Interviewer: The target is a GGDEF domain-containing protein from Klebsiella pneumoniae: DLLRLSGMLLTVVGVYKIIERINLLYVDARSQSLKDELTQLPNRRFFIDTIREKSGHALGLMILDIDFFKKINDSWGHLVGDEVLFSLGKQLAKLTSEQVQPARIGGEAFAIIVDGLSE

The starting minibinder is: MVFSATLPIPVRDPRDGELRELDVLFNIAMEPLDSEDEDEVEDAARELLAELRRYRAERRRRRAR

Modelled complex:
Amino acid sequence: DLLRLSGMLLTVVGVYKIIERINLLYVDARSQSLKDELTQLPNRRFFIDTIREKSGHALGLMILDIDFFKKINDSWGHLVGDEVLFSLGKQLAKLTSEQVQPARIGGEAFAIIVDGLSE
Amino acid sequence: MVFSATLPIPVRDPRDGELRELDVLFNIAMEPLDSEDEDEVEDAARELLAELRRYRAERRRRRAR
Repeated sequence: DLLRLSGMLLTVVGVYKIIERINLLYVDARSQSLKDELTQLPNRRFFIDTIREKSGHALGLMILDIDFFKKINDSWGHLVGDEVLFSLGKQLAKLTSEQVQPARIGGEAFAIIVDGLSE
Repeated sequence: MVFSATLPIPVRDPRDGELRELDVLFNIAMEPLDSEDEDEVEDAARELLAELRRYRAERRRRRAR
């Protein structure tokens, strides 16, 4: 009977560890799917999820795009175009806070969500 | 509200390896969003992007003249 109880406890602990591990893998996989690989900013999916999650809040939305981005690529090459996006992404990432969330939502388009702007 | 701004962006020129600063023009649109309806918030974001794109097109037409 002590062996039976020990076996039941080991099974329960084993199942719990498996569930915990699956949850950690899921959270990690979802986190990676919500980032833009070039800039490491949150991506369009994260942006959409965030504005839906915060419906009812007083939000400010800023969208910006790079004008003449195709001309940059045509004149300087796509590697320089990627450097522009990367450098911009680094600057926008510095704005990240509890209230400010930047994202890359397109090839040349970025967004910034500001929570609490209704003040 | 829609406007433009220029920021210098440092880039590495792959042809000679030199660091350069490119003056990059941005078009920016801003609007408050305070709807409780998730679909209305998403639609508002989509419409703001469309407004930004119309502004960009109009600005390009004026410069072509």

Designer: Every structure and binding call here comes from prediction, and none from measurement.

Interviewer: Give me a call on the binder replacement L48F: keep, cut, or indifferent?

Designer: Cut; predicted binding worsens sharply. In the parent, L48 sits on the binder's helix against the target's strand residues L61 and I63. The mutant cannot be placed reliably on the target, perhaps because the ring is too bulky for that space.

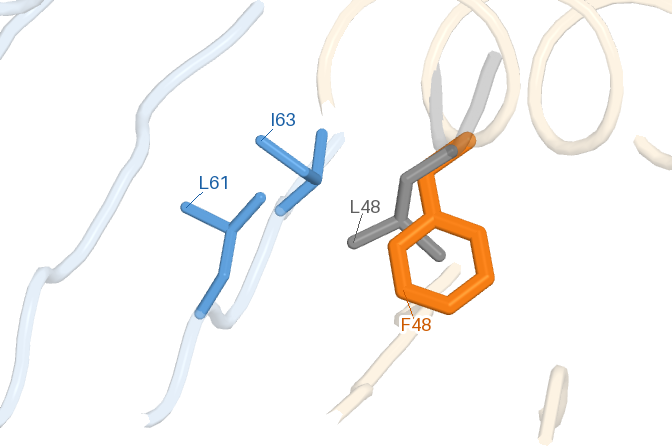
L48F beside target L61 and I63, with the old side chain gray, the new one orange and target residues blue. Dashes in these pictures mark polar contacts in a single prediction; the description keeps to bonds found in a majority of the models.

Interviewer: Should I prioritize L22F when choosing which binders to make?

Designer: Yes; predicted binding rises. On the binder's second strand, leucine touches only target W76, while phenylalanine also reaches V80 and V84. Covering more of this hydrophobic patch probably outweighs losses elsewhere, including binder R53's salt bridge to target D65. This mutant becomes the parent.

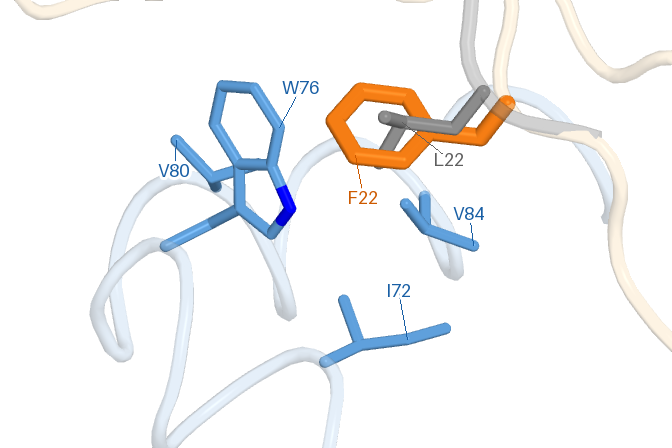
L22F with target I72, W76, V80 and V84.

Interviewer: Does S35G leave binding unchanged?

Designer: No, computed binding goes far down. This loop position keeps its backbone hydrogen bond to target G56 and adds one to H57, but binder D39 loses its salt bridge to target R52. Glycine may make the link between strand and helix too flexible.

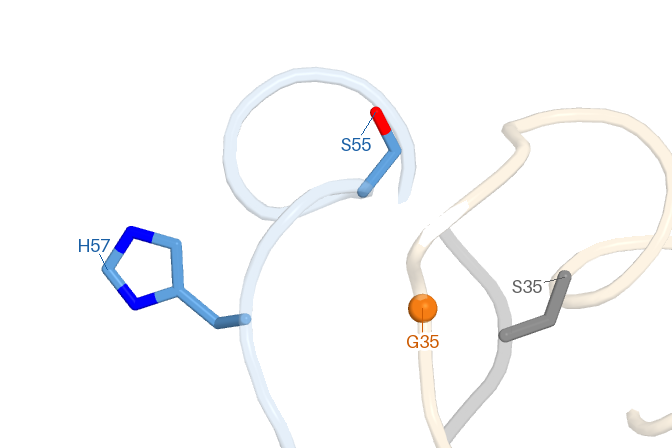
S35G near target S55 and H57, with the old binder laid onto the new pose.

Interviewer: Would the E42P mutant bind more weakly than the parent, or more strongly?

Designer: Much more weakly, by prediction. E42 lies against target I48 and R52, forming a salt bridge with the arginine. Proline removes the charge and probably distorts the binder's helix, and no dependable bound arrangement emerges.

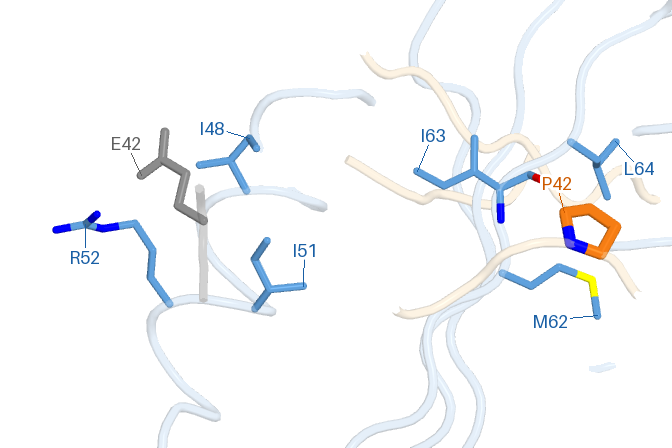
E42P laid onto the earlier design's pose, with target residues including I48, I51 and R52.

Interviewer: Would you expect V24A to loosen the binder's hold?

Designer: Yes, the modelled hold loosens greatly. Valine on the second strand rests on target I66, which alanine hardly reaches. Binder E38 and D39 also lose their salt bridges to target R52, so the cost may extend beyond the local gap.

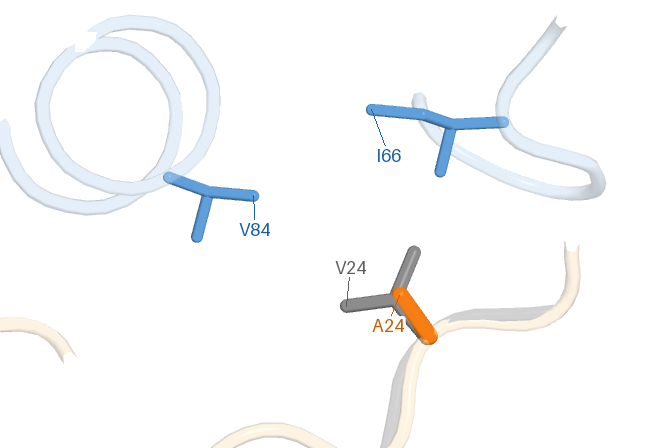
V24A with target I66 and V84.

Interviewer: Could D37S weaken the interaction?

Designer: Yes, it is predicted to weaken it severely, leaving no trustworthy placement on the target. D37 only grazes target S55, so its contacts don't explain this. Aspartate just before a helix can stabilize the first turn, which may be its role here.

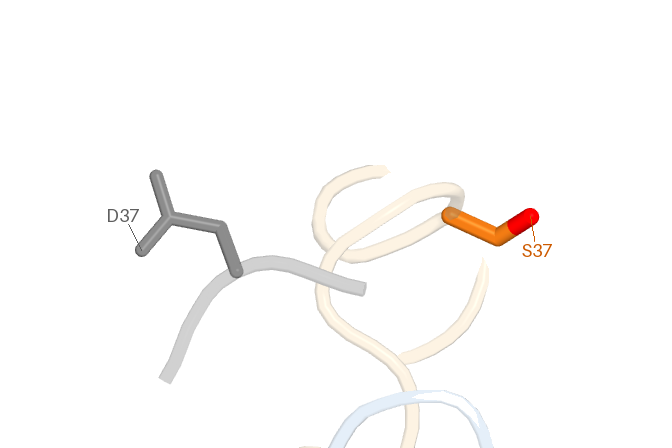
D37S laid onto the earlier design's pose, with no target residue close enough to draw.

Interviewer: What's your call on I28L: keep, cut, or indifferent?

Designer: Cut; computed binding is far worse. Isoleucine on the second strand contacts target M62, whereas leucine moves over to L64. Side chains branched at the beta carbon, like isoleucine, suit strands, and losing that shape may disturb the fit.

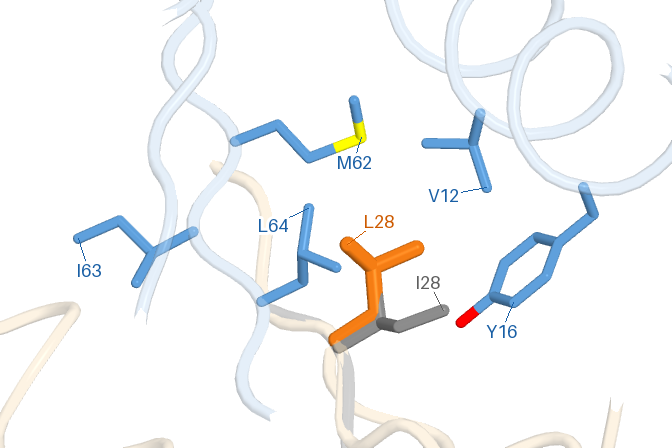
I28L with target V12, Y16, M62, I63 and L64, the old binder laid onto the new pose.

Interviewer: Does L33V deserve priority?

Designer: Yes; expected binding rises. Like leucine, valine makes a backbone hydrogen bond to target L59 and leans on L61, while neighboring binder D34 gains contact with target A58. Valine's preference for strands may settle this end of the second strand. The parent now carries L22F and L33V.

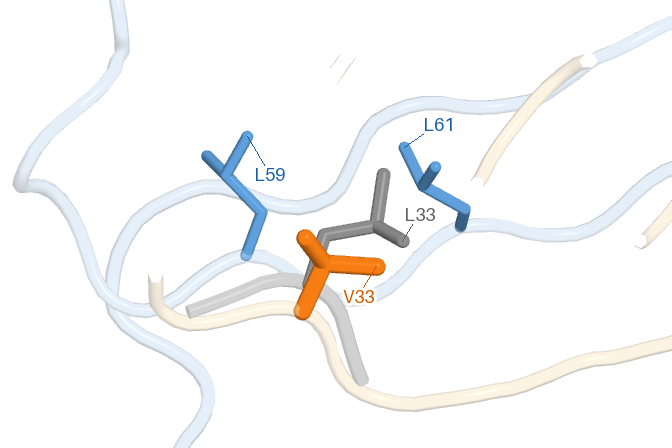
L33V with target L59 and L61.

Interviewer: Is binding unchanged by D39N?

Designer: Yes, essentially unchanged in the prediction. This helix residue trades its salt bridge with target R52 for a hydrogen bond. Binder E38 and E42 still pair with that arginine, which may make the charge dispensable. The parent keeps D39.

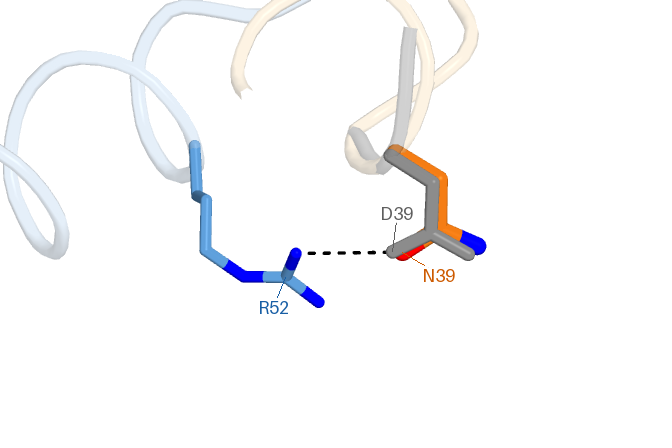
D39N with target R52.

Interviewer: Would I9L bind more weakly than the parent, or more strongly?

Designer: Probably neither; the predictions are roughly equal. On the first strand, isoleucine only brushes target V84, S87 and L88, and leucine sits more closely against them. The closer contact brings no evident benefit, so I9 stays.

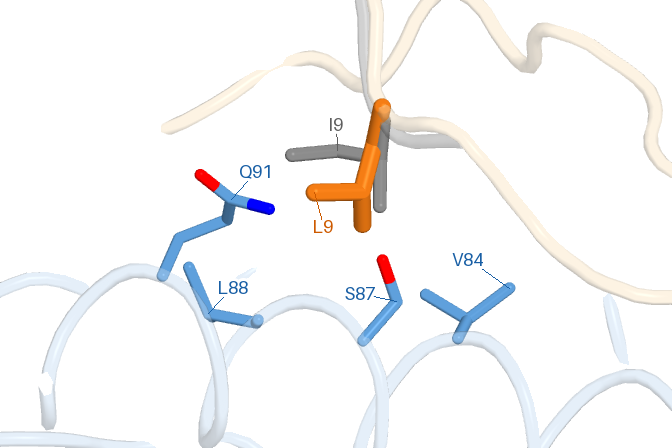
I9L with target V84, S87, L88 and Q91.

Interviewer: On the parent carrying V33, would you expect D37S to loosen the hold?

Designer: Yes, the predicted hold is far looser. Either side chain just skims target S55, but nearby binder residues let go: D34 of target A58, E36 of G56, and E38 of its salt bridge to R52. That suggests aspartate helps organize the loop.

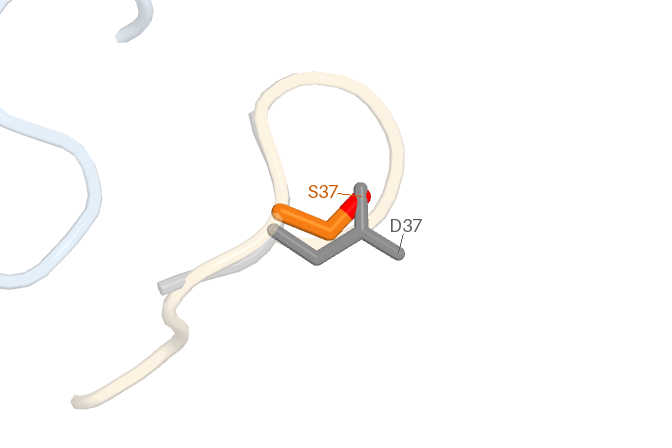
D37S, with no target residue near enough to show.

Interviewer: Could R56Q weaken the interaction?

Designer: Yes, the computed interaction is much weaker. From the binder's helix, R56 forms salt bridges with target D65 and E108 and lies against D67. Glutamine offers only a hydrogen bond to D65. This acidic patch appears to need a long, positively charged partner.

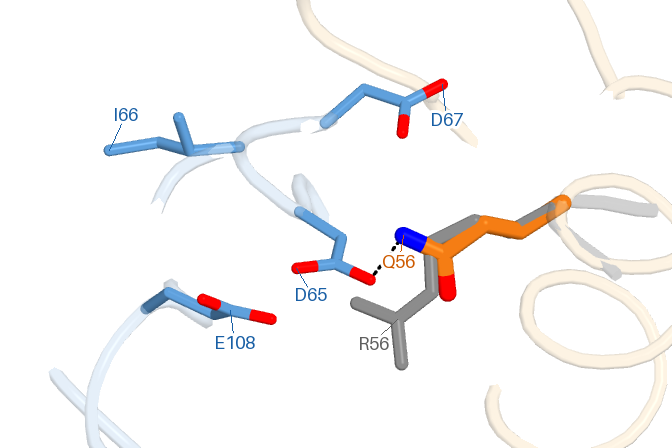
R56Q with target D65, I66, D67 and E108.

Interviewer: Keep, cut, or indifferent on L52A?

Designer: Cut; modelled binding drops steeply. Leucine reaches from the helix across target I63, L64 and D65, while alanine scarcely meets D65. Binder N27 also loses a hydrogen bond to D65. The shorter side chain probably leaves a hollow over the target's strand.

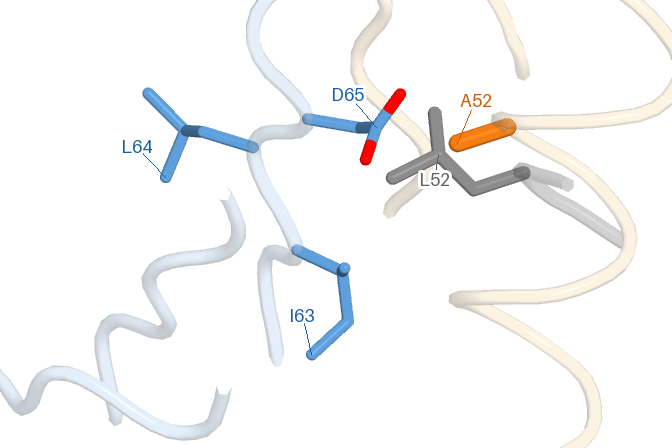
L52A with target I63, L64 and D65.

Interviewer: Should I prioritize F22M?

Designer: No particular reason to; predicted binding is about the same. In this parent, phenylalanine contacts target W76 and V80, while methionine contacts I72 and W76. Both reach beyond W76, which may be what the original leucine lacks. F22 stays.

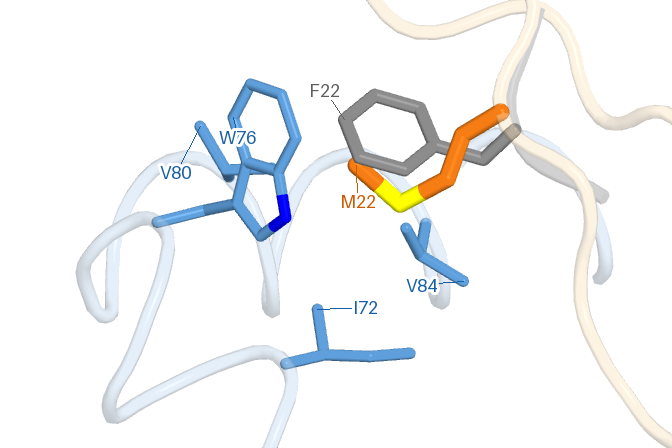
F22M with target I72, W76, V80 and V84.

Interviewer: Does F26I leave binding unchanged?

Designer: No, computed binding goes up. Isoleucine keeps the contacts with target L64 and I66 but gives up L88, while binder I9 settles against target V84. The contacts alone don't explain the gain, though beta branching may steady the second strand. F26I joins L22F and L33V in the parent.

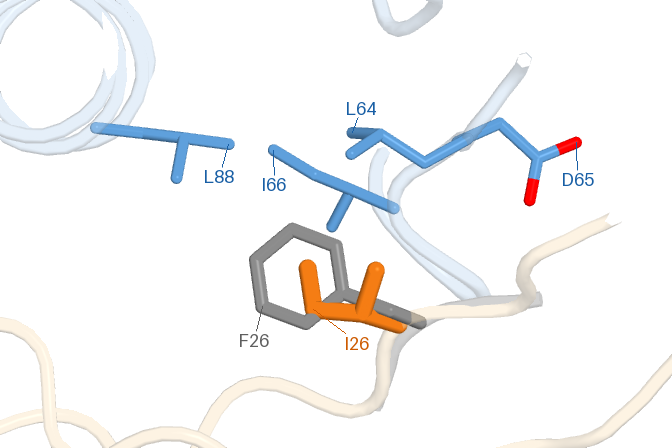
F26I with target L64, D65, I66 and L88.

Interviewer: With I26 in place, would D37S bind more weakly or more strongly?

Designer: Far more weakly, the prediction says. Contact with target S55 stays marginal, while binder D34 parts from target A58 and binder E42 from target I48. The same outcome on different parents points to a structural role for aspartate.

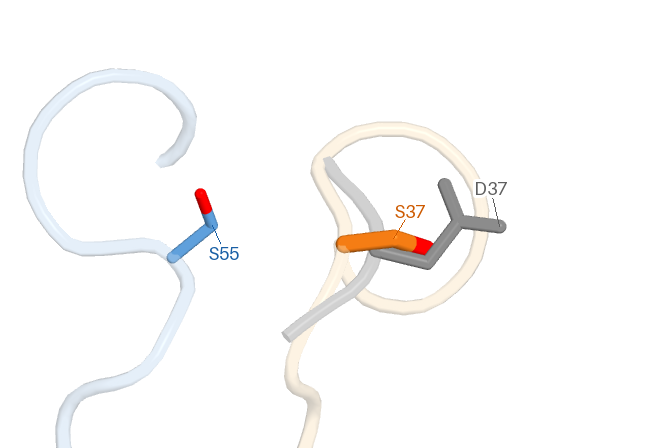
D37S near target S55, with the old binder laid onto the new pose.

Interviewer: Would you expect I28V to loosen the hold?

Designer: No, the modelled hold is about the same. Valine preserves both the beta branch and the contact with target M62, which leucine loses. Shape seems to matter more than size here. The parent retains I28.

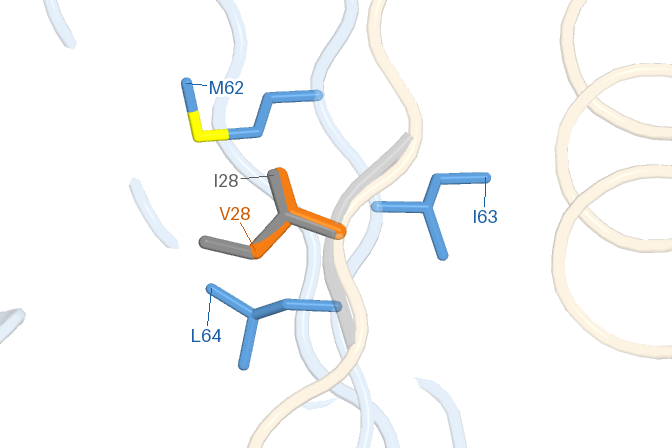
I28V with target M62, I63 and L64.

Interviewer: Could A29Y weaken the interaction?

Designer: Yes, a large weakening is predicted. The backbone hydrogen bond to target I63 survives, but binder I28 loses target M62 and binder D34 loses A58, among other shifts. Tyrosine's bulk may push the second strand out of position.

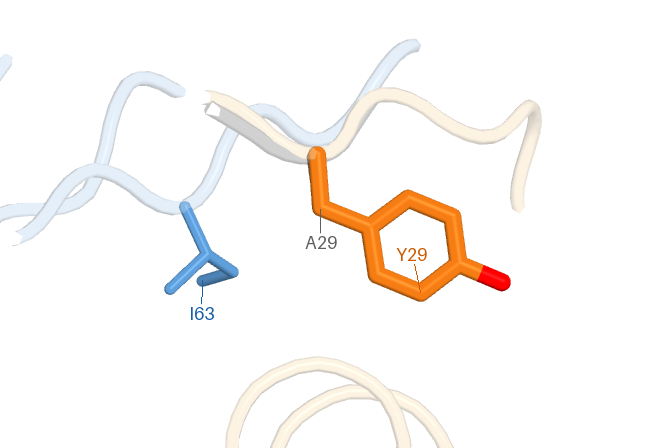
A29Y with target I63.

Interviewer: Which design comes out best overall?

Designer: The one carrying L22F, L33V and F26I. It is predicted to bind far better than the start, and its interface is modelled with confidence.

Its sequence is: MVFSATLPIPVRDPRDGELREFDVLINIAMEPVDSEDEDEVEDAARELLAELRRYRAERRRRRAR

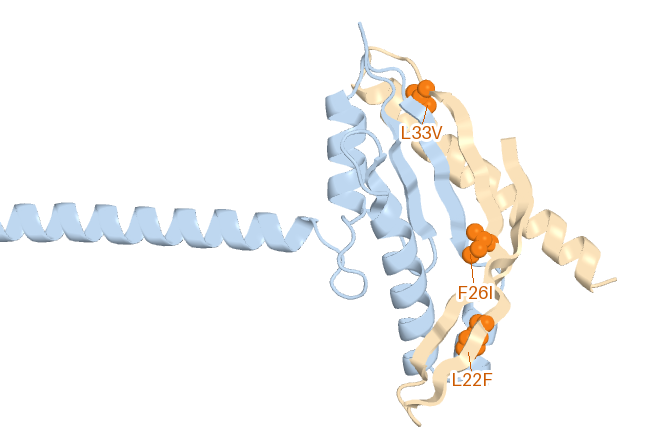
The whole final complex, with the target pale blue, the binder pale orange and the side chains changed by L22F, L33V and F26I as orange spheres.

Interviewer: What does this target want from a binder?

Designer: The predictions favor a strand that pairs with the target's L59 to D67 stretch, through backbone hydrogen bonds from binder positions 25, 27, 29, 31 and 33. Along it, they favor beta-branched hydrophobic side chains: valine at 24 and 33, isoleucine at 26, and either at 28. Position 29 does better small, and 22 suits phenylalanine or methionine against the patch around target W76.

On the binder's helix, they favor leucines at 48 and 52 over target I63, arginine at 56 for target D65 and E108, and glutamates at 38 and 42 facing target R52. Binder position 39 tolerates asparagine, and 9 on the first strand tolerates leucine.

They argue against aromatic bulk at binder 29 or 48, alanine at 24 or 52, leucine at 28, proline at 42 and loss of the charge at 56. They also favor leaving S35 and D37 in the connecting loop, even though D37 hardly meets the target.